# A helical minibinder against the UPF0102 protein GX125_07810

The target is GX125_07810, a UPF0102 protein from a Bacteroidales bacterium. The sequence used here may represent one domain of it.

Target sequence: METARMKLGRLGEGAACEFLTQRGQTVIERNCRKGRLEIDIVTLDRNGVHFVEVKSRTAPVMAAPEENVTLCKQKKMAQAALRYLNTSKDERLKGDLEVNFDIVAVTFAGEKTLIDYFPNAFIPLYT

The binder, a 76-residue minibinder, starts as: QEELSDEEMEEKLYELADEVDEEIEKGKPKSAEEAKELYLKMLKEQYNSEELEEFYEEYGFEDIPALLFREYLASQ

Modelled complex:
């Protein structure tokens, strides 16, 4: 059964995909879940491939817009991204691409949906 | 003193949201506003916690039952 937190997350991911598409990014994959490795959204644009973490919440937000993904989560995302790129059969992902780790914060406020986008929110420095 | 962390309060509020979602699926609230009222009533009755109610109001948790109700209607 889908929990309320899962429903909020699913709605937020949908809103994030629409937002990223309107910004000219091409959505390659949604909800990429391979065992314990999860990536919310994978997109491509002129700046390379984007691995996007979606944070869904209600207003007012519990943390400031610069709330960070933990170092543990950053490492897991980097591992997931590497595995995804090494196993993808998508020709658009072949070659030397810049790799970006982004955050999209989706805030539901009454009937409004607010988007805060943080491109290159972190750079996973080491494994 | 019996202060809950923000994380603990968030978890309790999401557990309560799941109970409200069950009532929505049973057809008890007839509007998003009634779903919000049901949530708040259950919050006061189950926890009787001024701290949790303040957290609920400050962080906009009233929007969750409304969102759940609207999503339920869209899925009918």
């Amino acid at each position: 059964m889908e929990t309320a937190r899962m429903k909020l997350g699913r709605l937020g991911e949908g809103a994030a995909c629409e937002f990223l598409t309107q910004r000219g990014q091409t959505v390659i994959e949604r909800n990429c879940r391979k065992g314990r490795l999860e990536i919310d959204i994978v997109t491509l644009d002129r700046n390379g491939v984007h691995f996007v973490e979606v944070k869904s919440r209600t207003a007012p937000v519990m943390a400031a817009p610069e709330e960070n993904v933990t170092l543990c989560k950053q490492k897991k995302m980097a591992q997931a991204a590497l595995r995804y790129l090494n196993t993808s059969k998508d020709e658009r992902l072949k070659g030397d691409l810049e790799v970006n780790f982004d955050i999209v914060a989706v805030t539901f406020a009454g009937e409004k949906t607010l988007i805060d986008y943080f491109p290159n929110a972190f750079i996973p420095l080491y494994t | 003193q019996e202060e809950l962390s923000d994380e603990e309060m968030e978890e309790k509020l999401y557990e309560l949201a799941d109970e409200v979602d069950e009532e929505i699926e049973k057809g008890k609230p007839k509007s998003a506003e009634e779903a919000k009222e049901l949530y708040l009533k259950m919050l006061k009755e189950q926890y009787n916690s001024e701290e949790l109610e303040e957290f609920y109001e400050e962080y906009g948790f009233e929007d969750i039952p409304a969102l759940l109700f609207r999503e339920y209607l869209a899925s009918q």

The site combines a helix near the target's N terminus, bearing Ala4, Leu8, Leu11 and the basic Arg5, Lys7 and Arg10, with two neighbouring patches, Thr58–Met62 and Phe108–Glu111. The binder faces it mainly with helices 1 and 4. All structures and outcomes here are computational predictions, untested by experiment.

Each variant is built on the baseline, the best design up to that point, and compared with it. Mutations always refer to the binder.

## The contact faces of helices 1, 3 and 4

With Tyr59Phe/Glu71Lys, the binder is predicted to grip the target far worse, and no reliable complex emerges. In the starting design, Tyr59 of helix 3 lies against target Val61 and Met62, while Glu71 of helix 4 forms a salt bridge with target Arg10. Phenylalanine removes only a hydroxyl, whereas lysine sets a positive charge opposite an arginine. Repulsion is the likelier cause, though the two mutations are not separated.

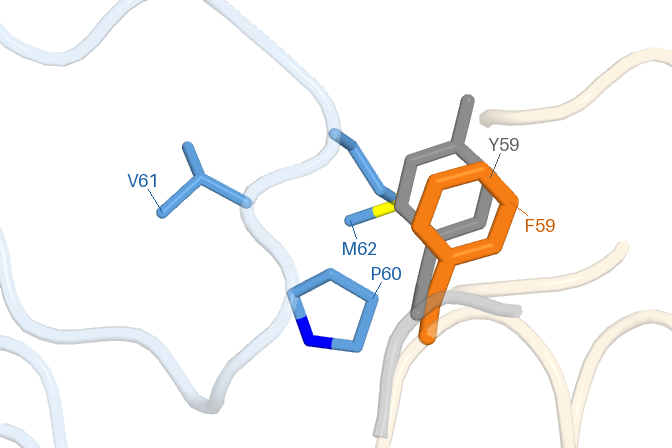
Tyr59Phe beside target Pro60, Val61 and Met62, with the old side chain gray, the new one orange and target residues blue. Here and below, any dashes link polar atoms that lie close in one sampled model; a bond that most other predictions lack is treated as absent in the text.

Tyr14Leu/Asp63Thr would probably compromise binding. Tyr14 of helix 1 spans target Ala4, Arg5 and Leu8, but leucine reaches only Arg5. In helix 4, Asp63 rests on target Thr58 and hydrogen-bonds to the backbone of target Gly110; threonine merely touches Gly110. Binder Leu67 also loses target Leu11. Both mutations thin the interface, so either could be responsible.

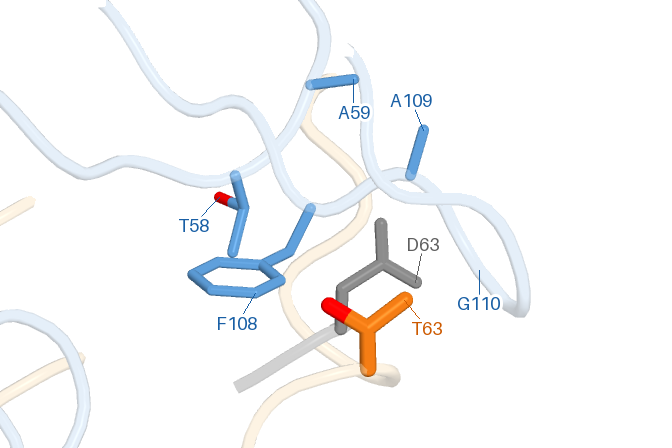
Asp63Thr with target Thr58, Ala59 and Phe108–Gly110.

Carrying Ala17Lys/Glu58Ile, the binder is expected to bind much less readily, and it has no dependable modelled pose. Ala17 of helix 1 only grazes target Ala4, as Glu58 of helix 3 does target Pro60. Such light contacts explain little, although a long lysine may crowd the target helix and add charge near its basic residues.

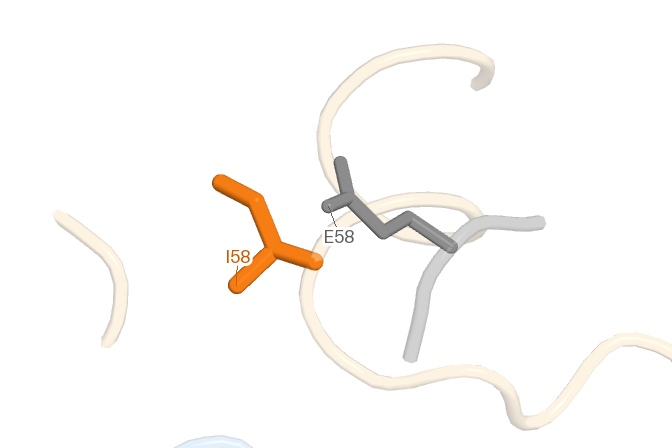
Glu58Ile superimposed on the baseline pose, with no target residue close enough to draw.

Adding Tyr59Gly/Ile64Leu/Ala66Ile should make binding tighter, and this variant becomes the baseline. Glycine gives up the tyrosine's contacts with target Val61 and Met62 and its backbone hydrogen bond to target Thr58, and only brushes target residues 58–60. In helix 4, Leu64 meets Thr58 as isoleucine did, and position 66 has no steady contact before or after. The contacts do not explain the gain, but the ring at 59 is evidently dispensable in this combination.

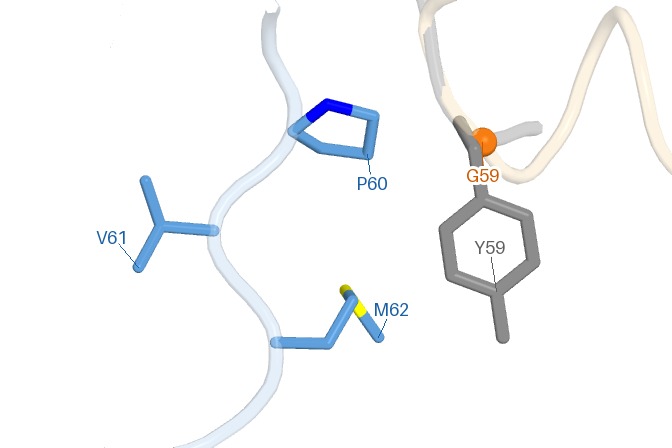
Tyr59Gly beside target Pro60, Val61 and Met62.

## The hydrophobic patch and its neighbours

The predicted affinity of the Tyr14Glu/Leu67Trp variant falls steeply, with no credible complex. Glutamate replaces the ring that covers target Ala4, Arg5 and Leu8 with a charged group that is costly to bury. In helix 4, Leu67 fits against target Leu11 and Phe108, where tryptophan may be too bulky.

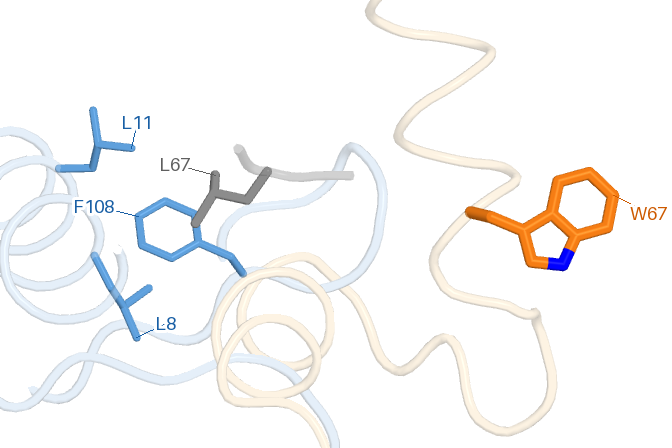
Leu67Trp superimposed on the baseline pose, with target Leu8, Leu11 and Phe108.

With Ala17Leu/Asp63Glu/Leu67Glu, the modelled grip is far worse, and the binder finds no settled position. Leucine enlarges the side chain next to target Ala4. Glu63 lengthens one that already contacts target Thr58 and Ala109 and bonds to the Gly110 backbone. Glu67 brings a carboxylate to the nonpolar target Leu11 and Phe108. Any of the three could be disruptive.

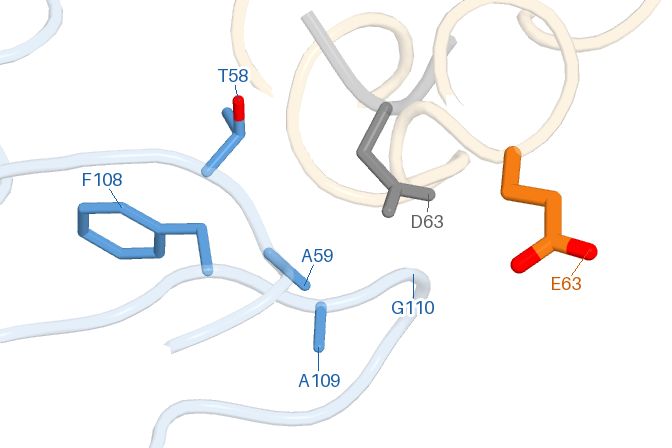
Asp63Glu superimposed on the baseline pose, with target Thr58, Ala59 and Phe108–Gly110.

If Gly60Ser/Asp63Leu were introduced, binding would probably suffer badly. Gly60, in the loop before helix 4, makes a backbone hydrogen bond to target Thr58; serine loses it and just skims target Ala59. Leu63 touches target Thr58, Ala109 and Gly110, but its side chain cannot hydrogen-bond. Binder Leu67 and Glu71 also slip off target Leu11. Nonpolar contact seems a poor exchange for the backbone bonds here.

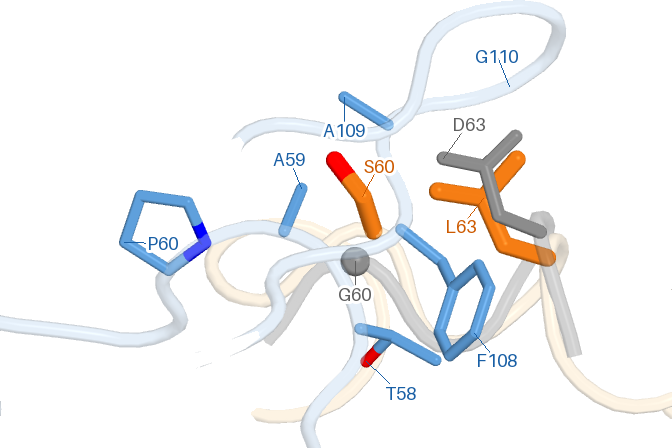
Asp63Leu/Gly60Ser with target Thr58–Pro60 and Phe108–Gly110.

Bearing Ala17Trp/Leu68Tyr, the binder is predicted to bind far less readily, and its placement becomes uncertain. Ala17 and Leu68 of helix 4 both face target Ala4, where two large rings may not fit. Lysine, leucine and tryptophan at 17 have each accompanied the loss of a defined complex, which suggests little spare room.

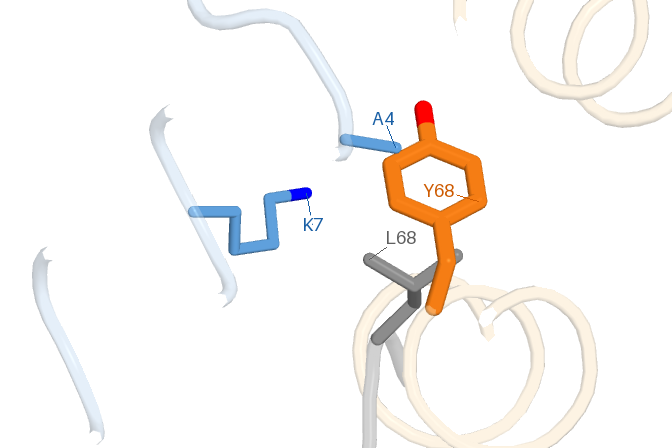
Leu68Tyr beside target Ala4 and Lys7.

## Polar contacts along helix 4

Adding Tyr14Phe/Asp63Asn is expected to tighten binding, and both mutations enter the baseline. Phe14 keeps the contacts with target Ala4, Arg5 and Leu8, so these do not need the hydroxyl. Asn63 retains the bond to the target Gly110 backbone, adds one to the Thr58 backbone and extends its contacts to Phe108. Binder Gly59 also gains a backbone bond to target Thr58. An amide can donate as well as accept hydrogen bonds, which plausibly lets it link the two target loops, though Phe14 may share the credit.

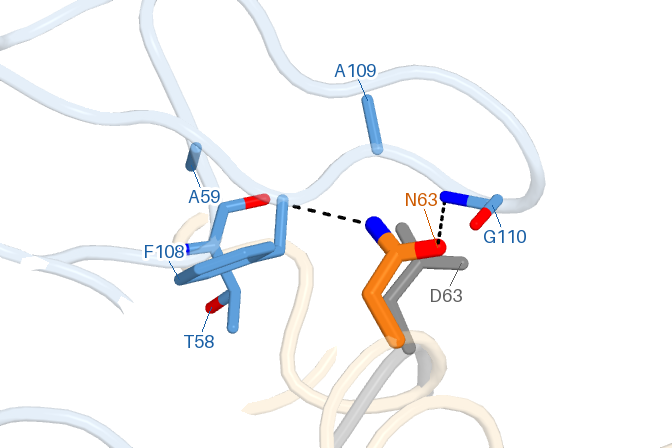
Asp63Asn with target Thr58, Ala59 and Phe108–Gly110.

The Arg70Lys/Glu71Asp variant's computed affinity increases, making it the new baseline. Lys70 keeps the salt bridge to target Glu111 but drops arginine's bond to the Gly110 backbone. Asp71 holds target Arg10 and Leu11, loses the bridge to Lys7 and lies near the like-charged Glu2. These changes alone would not suggest a gain. Binder Leu67, however, now also reaches target Leu8, so the shorter side chains may let helix 4 seat more closely.

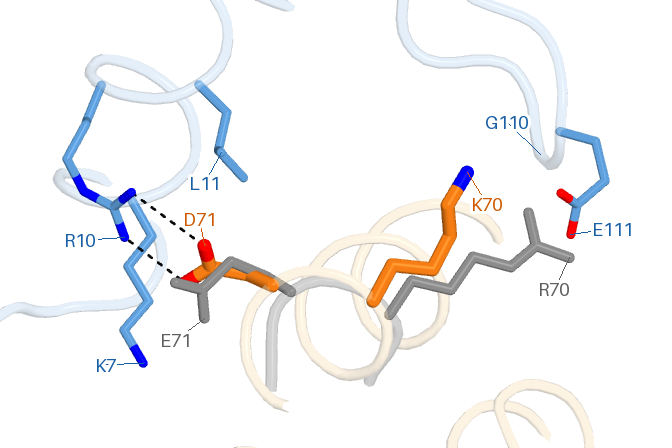
Glu71Asp/Arg70Lys with target Lys7, Arg10, Leu11, Gly110 and Glu111.

## Around target Ala4 and Lys7

With Asp18Glu/Leu68Met/Asp71Glu, the binder is predicted to grip far worse. In helix 1, Glu18 preserves aspartate's contact with target Thr3 and its bond to the Ala4 backbone. Met68 keeps target Ala4 but loses Lys7. Glu71 regains its bridge to target Lys7, while binder Glu25 loses its own and Leu67 leaves target Leu8. The restored ion pair apparently does not make up for the contacts surrendered.

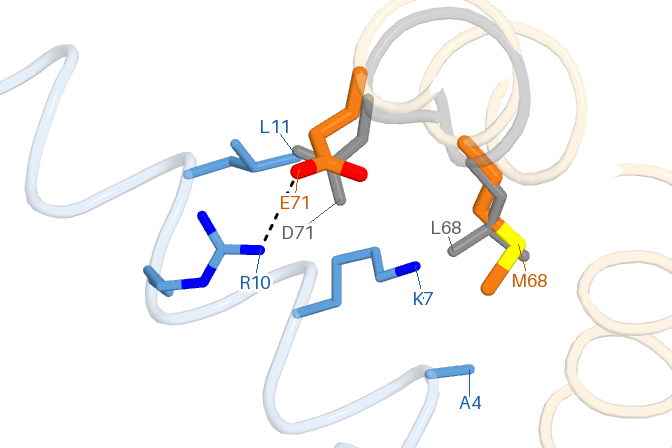
Asp71Glu/Leu68Met with target Ala4, Lys7, Arg10 and Leu11.

Asp21Met/Phe61Tyr would probably weaken binding severely. Met21 of helix 1 trades a salt bridge with target Lys7 for contact with Thr3, Ala4 and Lys7. Binder Glu25 loses its bridge to that lysine too, although Asp71 gains one. Position 61 of helix 4 hardly meets target Thr58 with either ring, yet binder Gly59 and Asn63 lose their bonds to Thr58, and Asn63 bonds to target Ala59 instead. The loss may arise at either patch.

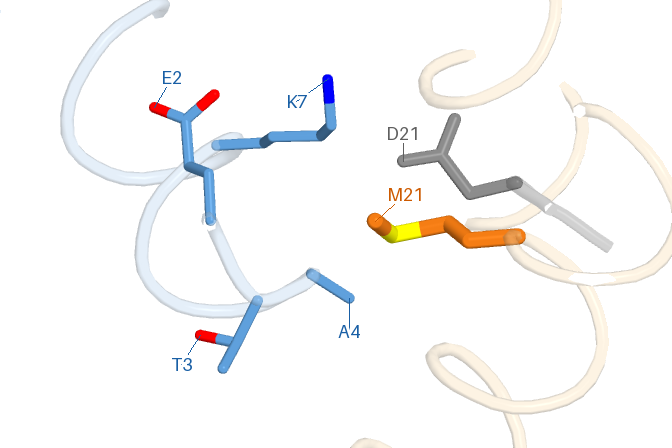
Asp21Met with target Glu2, Thr3, Ala4 and Lys7.

With Phe14Leu/Leu68Tyr in place, the binder is expected to bind much less readily. Leu14 again touches only target Arg5, abandoning Ala4 and Leu8. Tyr68 keeps target Ala4 and Lys7 and adds a bond to the Ala4 backbone, but binder Leu67 loses target Leu8 and binder Glu10 loses its bridge to target Arg5. Uncovering Leu8 from both sides is a plausible cause.

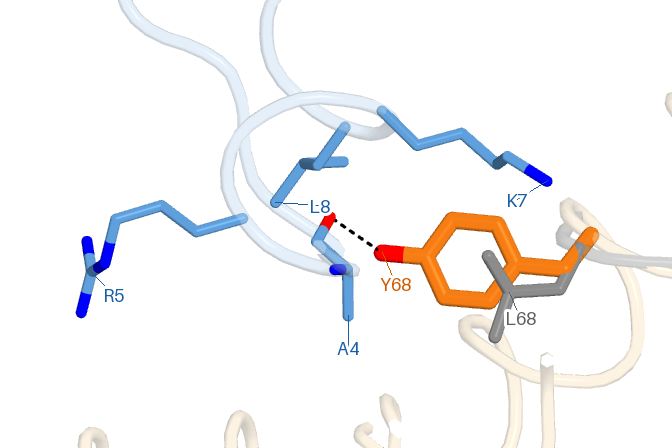
Leu68Tyr with target Ala4, Arg5, Lys7 and Leu8.

## The target loops and the binder's periphery

Adding Ser49Pro/Gly60Glu/Lys70Arg should make binding far weaker. Loop position 49 makes no steady contact as either residue, and position 60 only skims the target before and after. Arg70 fails to recover its earlier bridge to target Glu111 and just brushes Gly110. Binder Gly59 and Asn63 lose their bonds to target Thr58, and Asn63 leaves target Phe108. Since arginine formed that bridge in earlier designs, altered loop geometry may be involved.

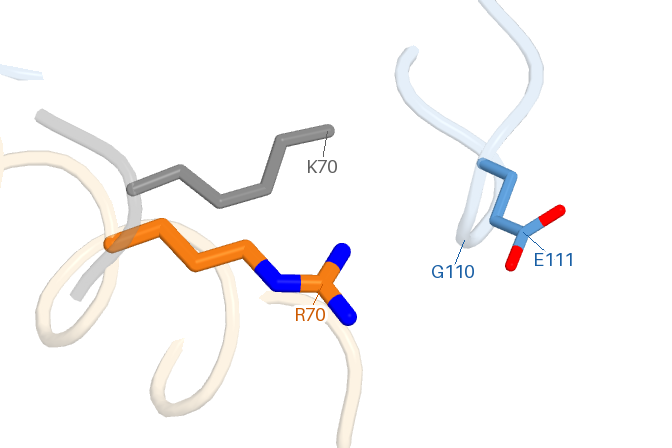
Lys70Arg beside target Gly110 and Glu111.

The Lys12Ile/Glu23Lys/Phe69Tyr variant's predicted affinity decreases. Positions 12 and 23 in helix 1 and 69 in helix 4 make no steady target contact before or after. Even so, binder Gly59 and Asn63 release target Thr58, while Asn63 bonds to target Ala59 and binder Gly60 to target Pro60. The effect is presumably indirect, through the binder's own packing.

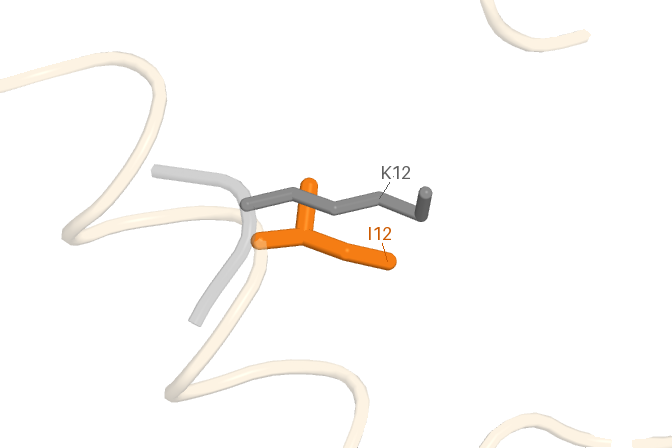
Lys12Ile, with no target residue close enough to draw.

With Lys28Glu/Met42Leu/Asn63Ser, the modelled grip is worse. Loop residue 28 and helix 2 residue 42 have no steady contact in either form. Ser63 still touches target Thr58 and bonds to the Gly110 backbone, but loses the Thr58 bond and the contacts with Phe108 and Ala109. Serine is probably too short to span the site, and a new bond from binder Lys70 to the target Glu111 backbone does not appear to compensate.

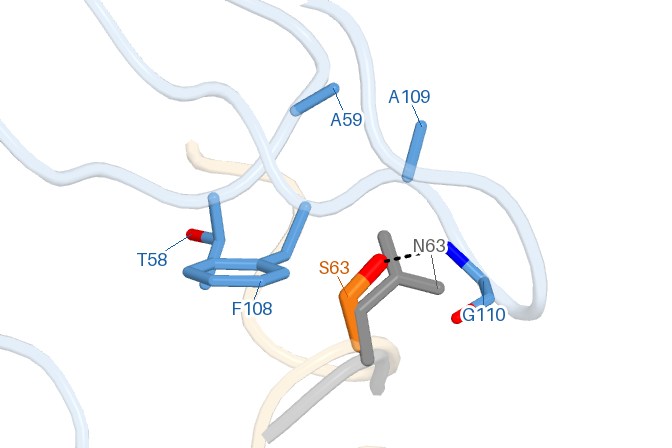
Asn63Ser with target Thr58, Ala59 and Phe108–Gly110.

If Asp21Tyr/Phe61Leu/Leu64Ala were introduced, binding would probably be greatly impaired. Tyr21 lies against target Lys7 without pairing with its charge, and binder Glu25 loses its bridge as well. Leu61 meets target Thr58 more fully than phenylalanine did, and Ala64 touches it as lightly as leucine, but binder Gly59 and Asn63 lose their bonds to it. As with Met21, the loss coincides with disruption at both Lys7 and Thr58 of the target.

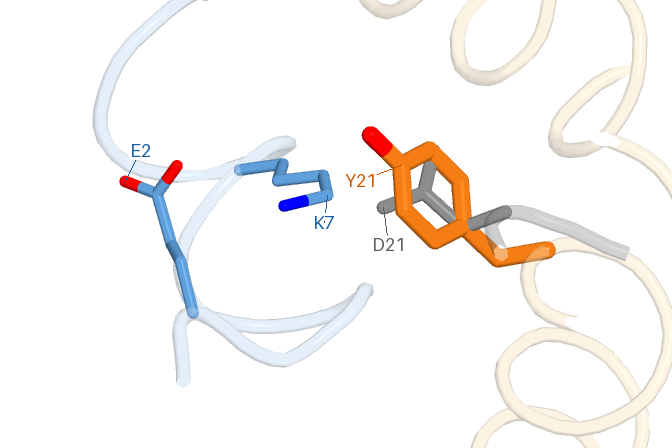
Asp21Tyr beside target Glu2 and Lys7.

## What the target asks of a binder

The best design overall carries Tyr14Phe/Tyr59Gly/Asp63Asn/Ile64Leu/Ala66Ile/Arg70Lys/Glu71Asp. Its interface is modelled with confidence, and it is predicted to bind far better than the starting design.

Final sequence: QEELSDEEMEEKLFELADEVDEEIEKGKPKSAEEAKELYLKMLKEQYNSEELEEFYEEGGFENLPILLFKDYLASQ

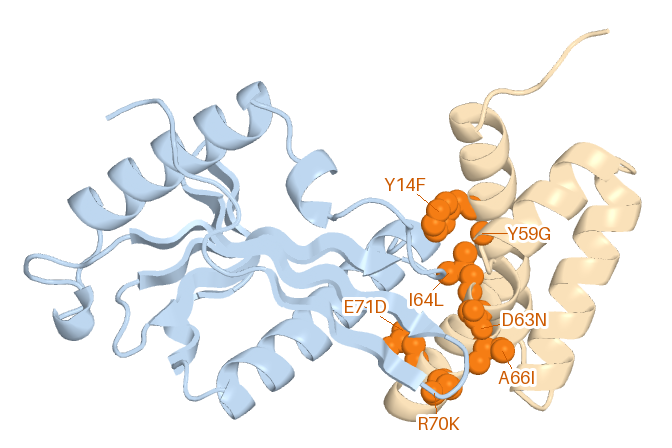
The final complex, with the target pale blue, the binder pale orange and the side chains that differ from the start shown as orange spheres.

The predictions favor a closely fitted nonpolar centre: an aromatic ring at binder position 14 over target Ala4, Arg5 and Leu8, leucine at 67 against target Leu8, Leu11 and Phe108, leucine at 68 beside target Ala4 and Lys7, and a small residue at 17.

Around this centre they favor complementary charges. Binder Glu10 and Glu11 pair with target Arg5, Asp21 and Glu25 with target Lys7, Asp71 with target Arg10, and Lys70 with target Glu111. Binder Asp18 bonds to the target Ala4 backbone. At the target loops, the preferred arrangement is asparagine at binder position 63, linking the backbones of target Thr58 and Gly110, with glycines at binder positions 59 and 60.

The predictions argue against bulk at 17, charge at 14 or 67, large rings at 67 or 68, a positive charge at 71, and replacing Asp21 or Asn63 with the alternatives tried. Every variant combines mutations, so these preferences are inferences. Added contacts are no guarantee of tighter predicted binding, and even mutations away from the interface can disturb the hydrogen bonds to target Thr58.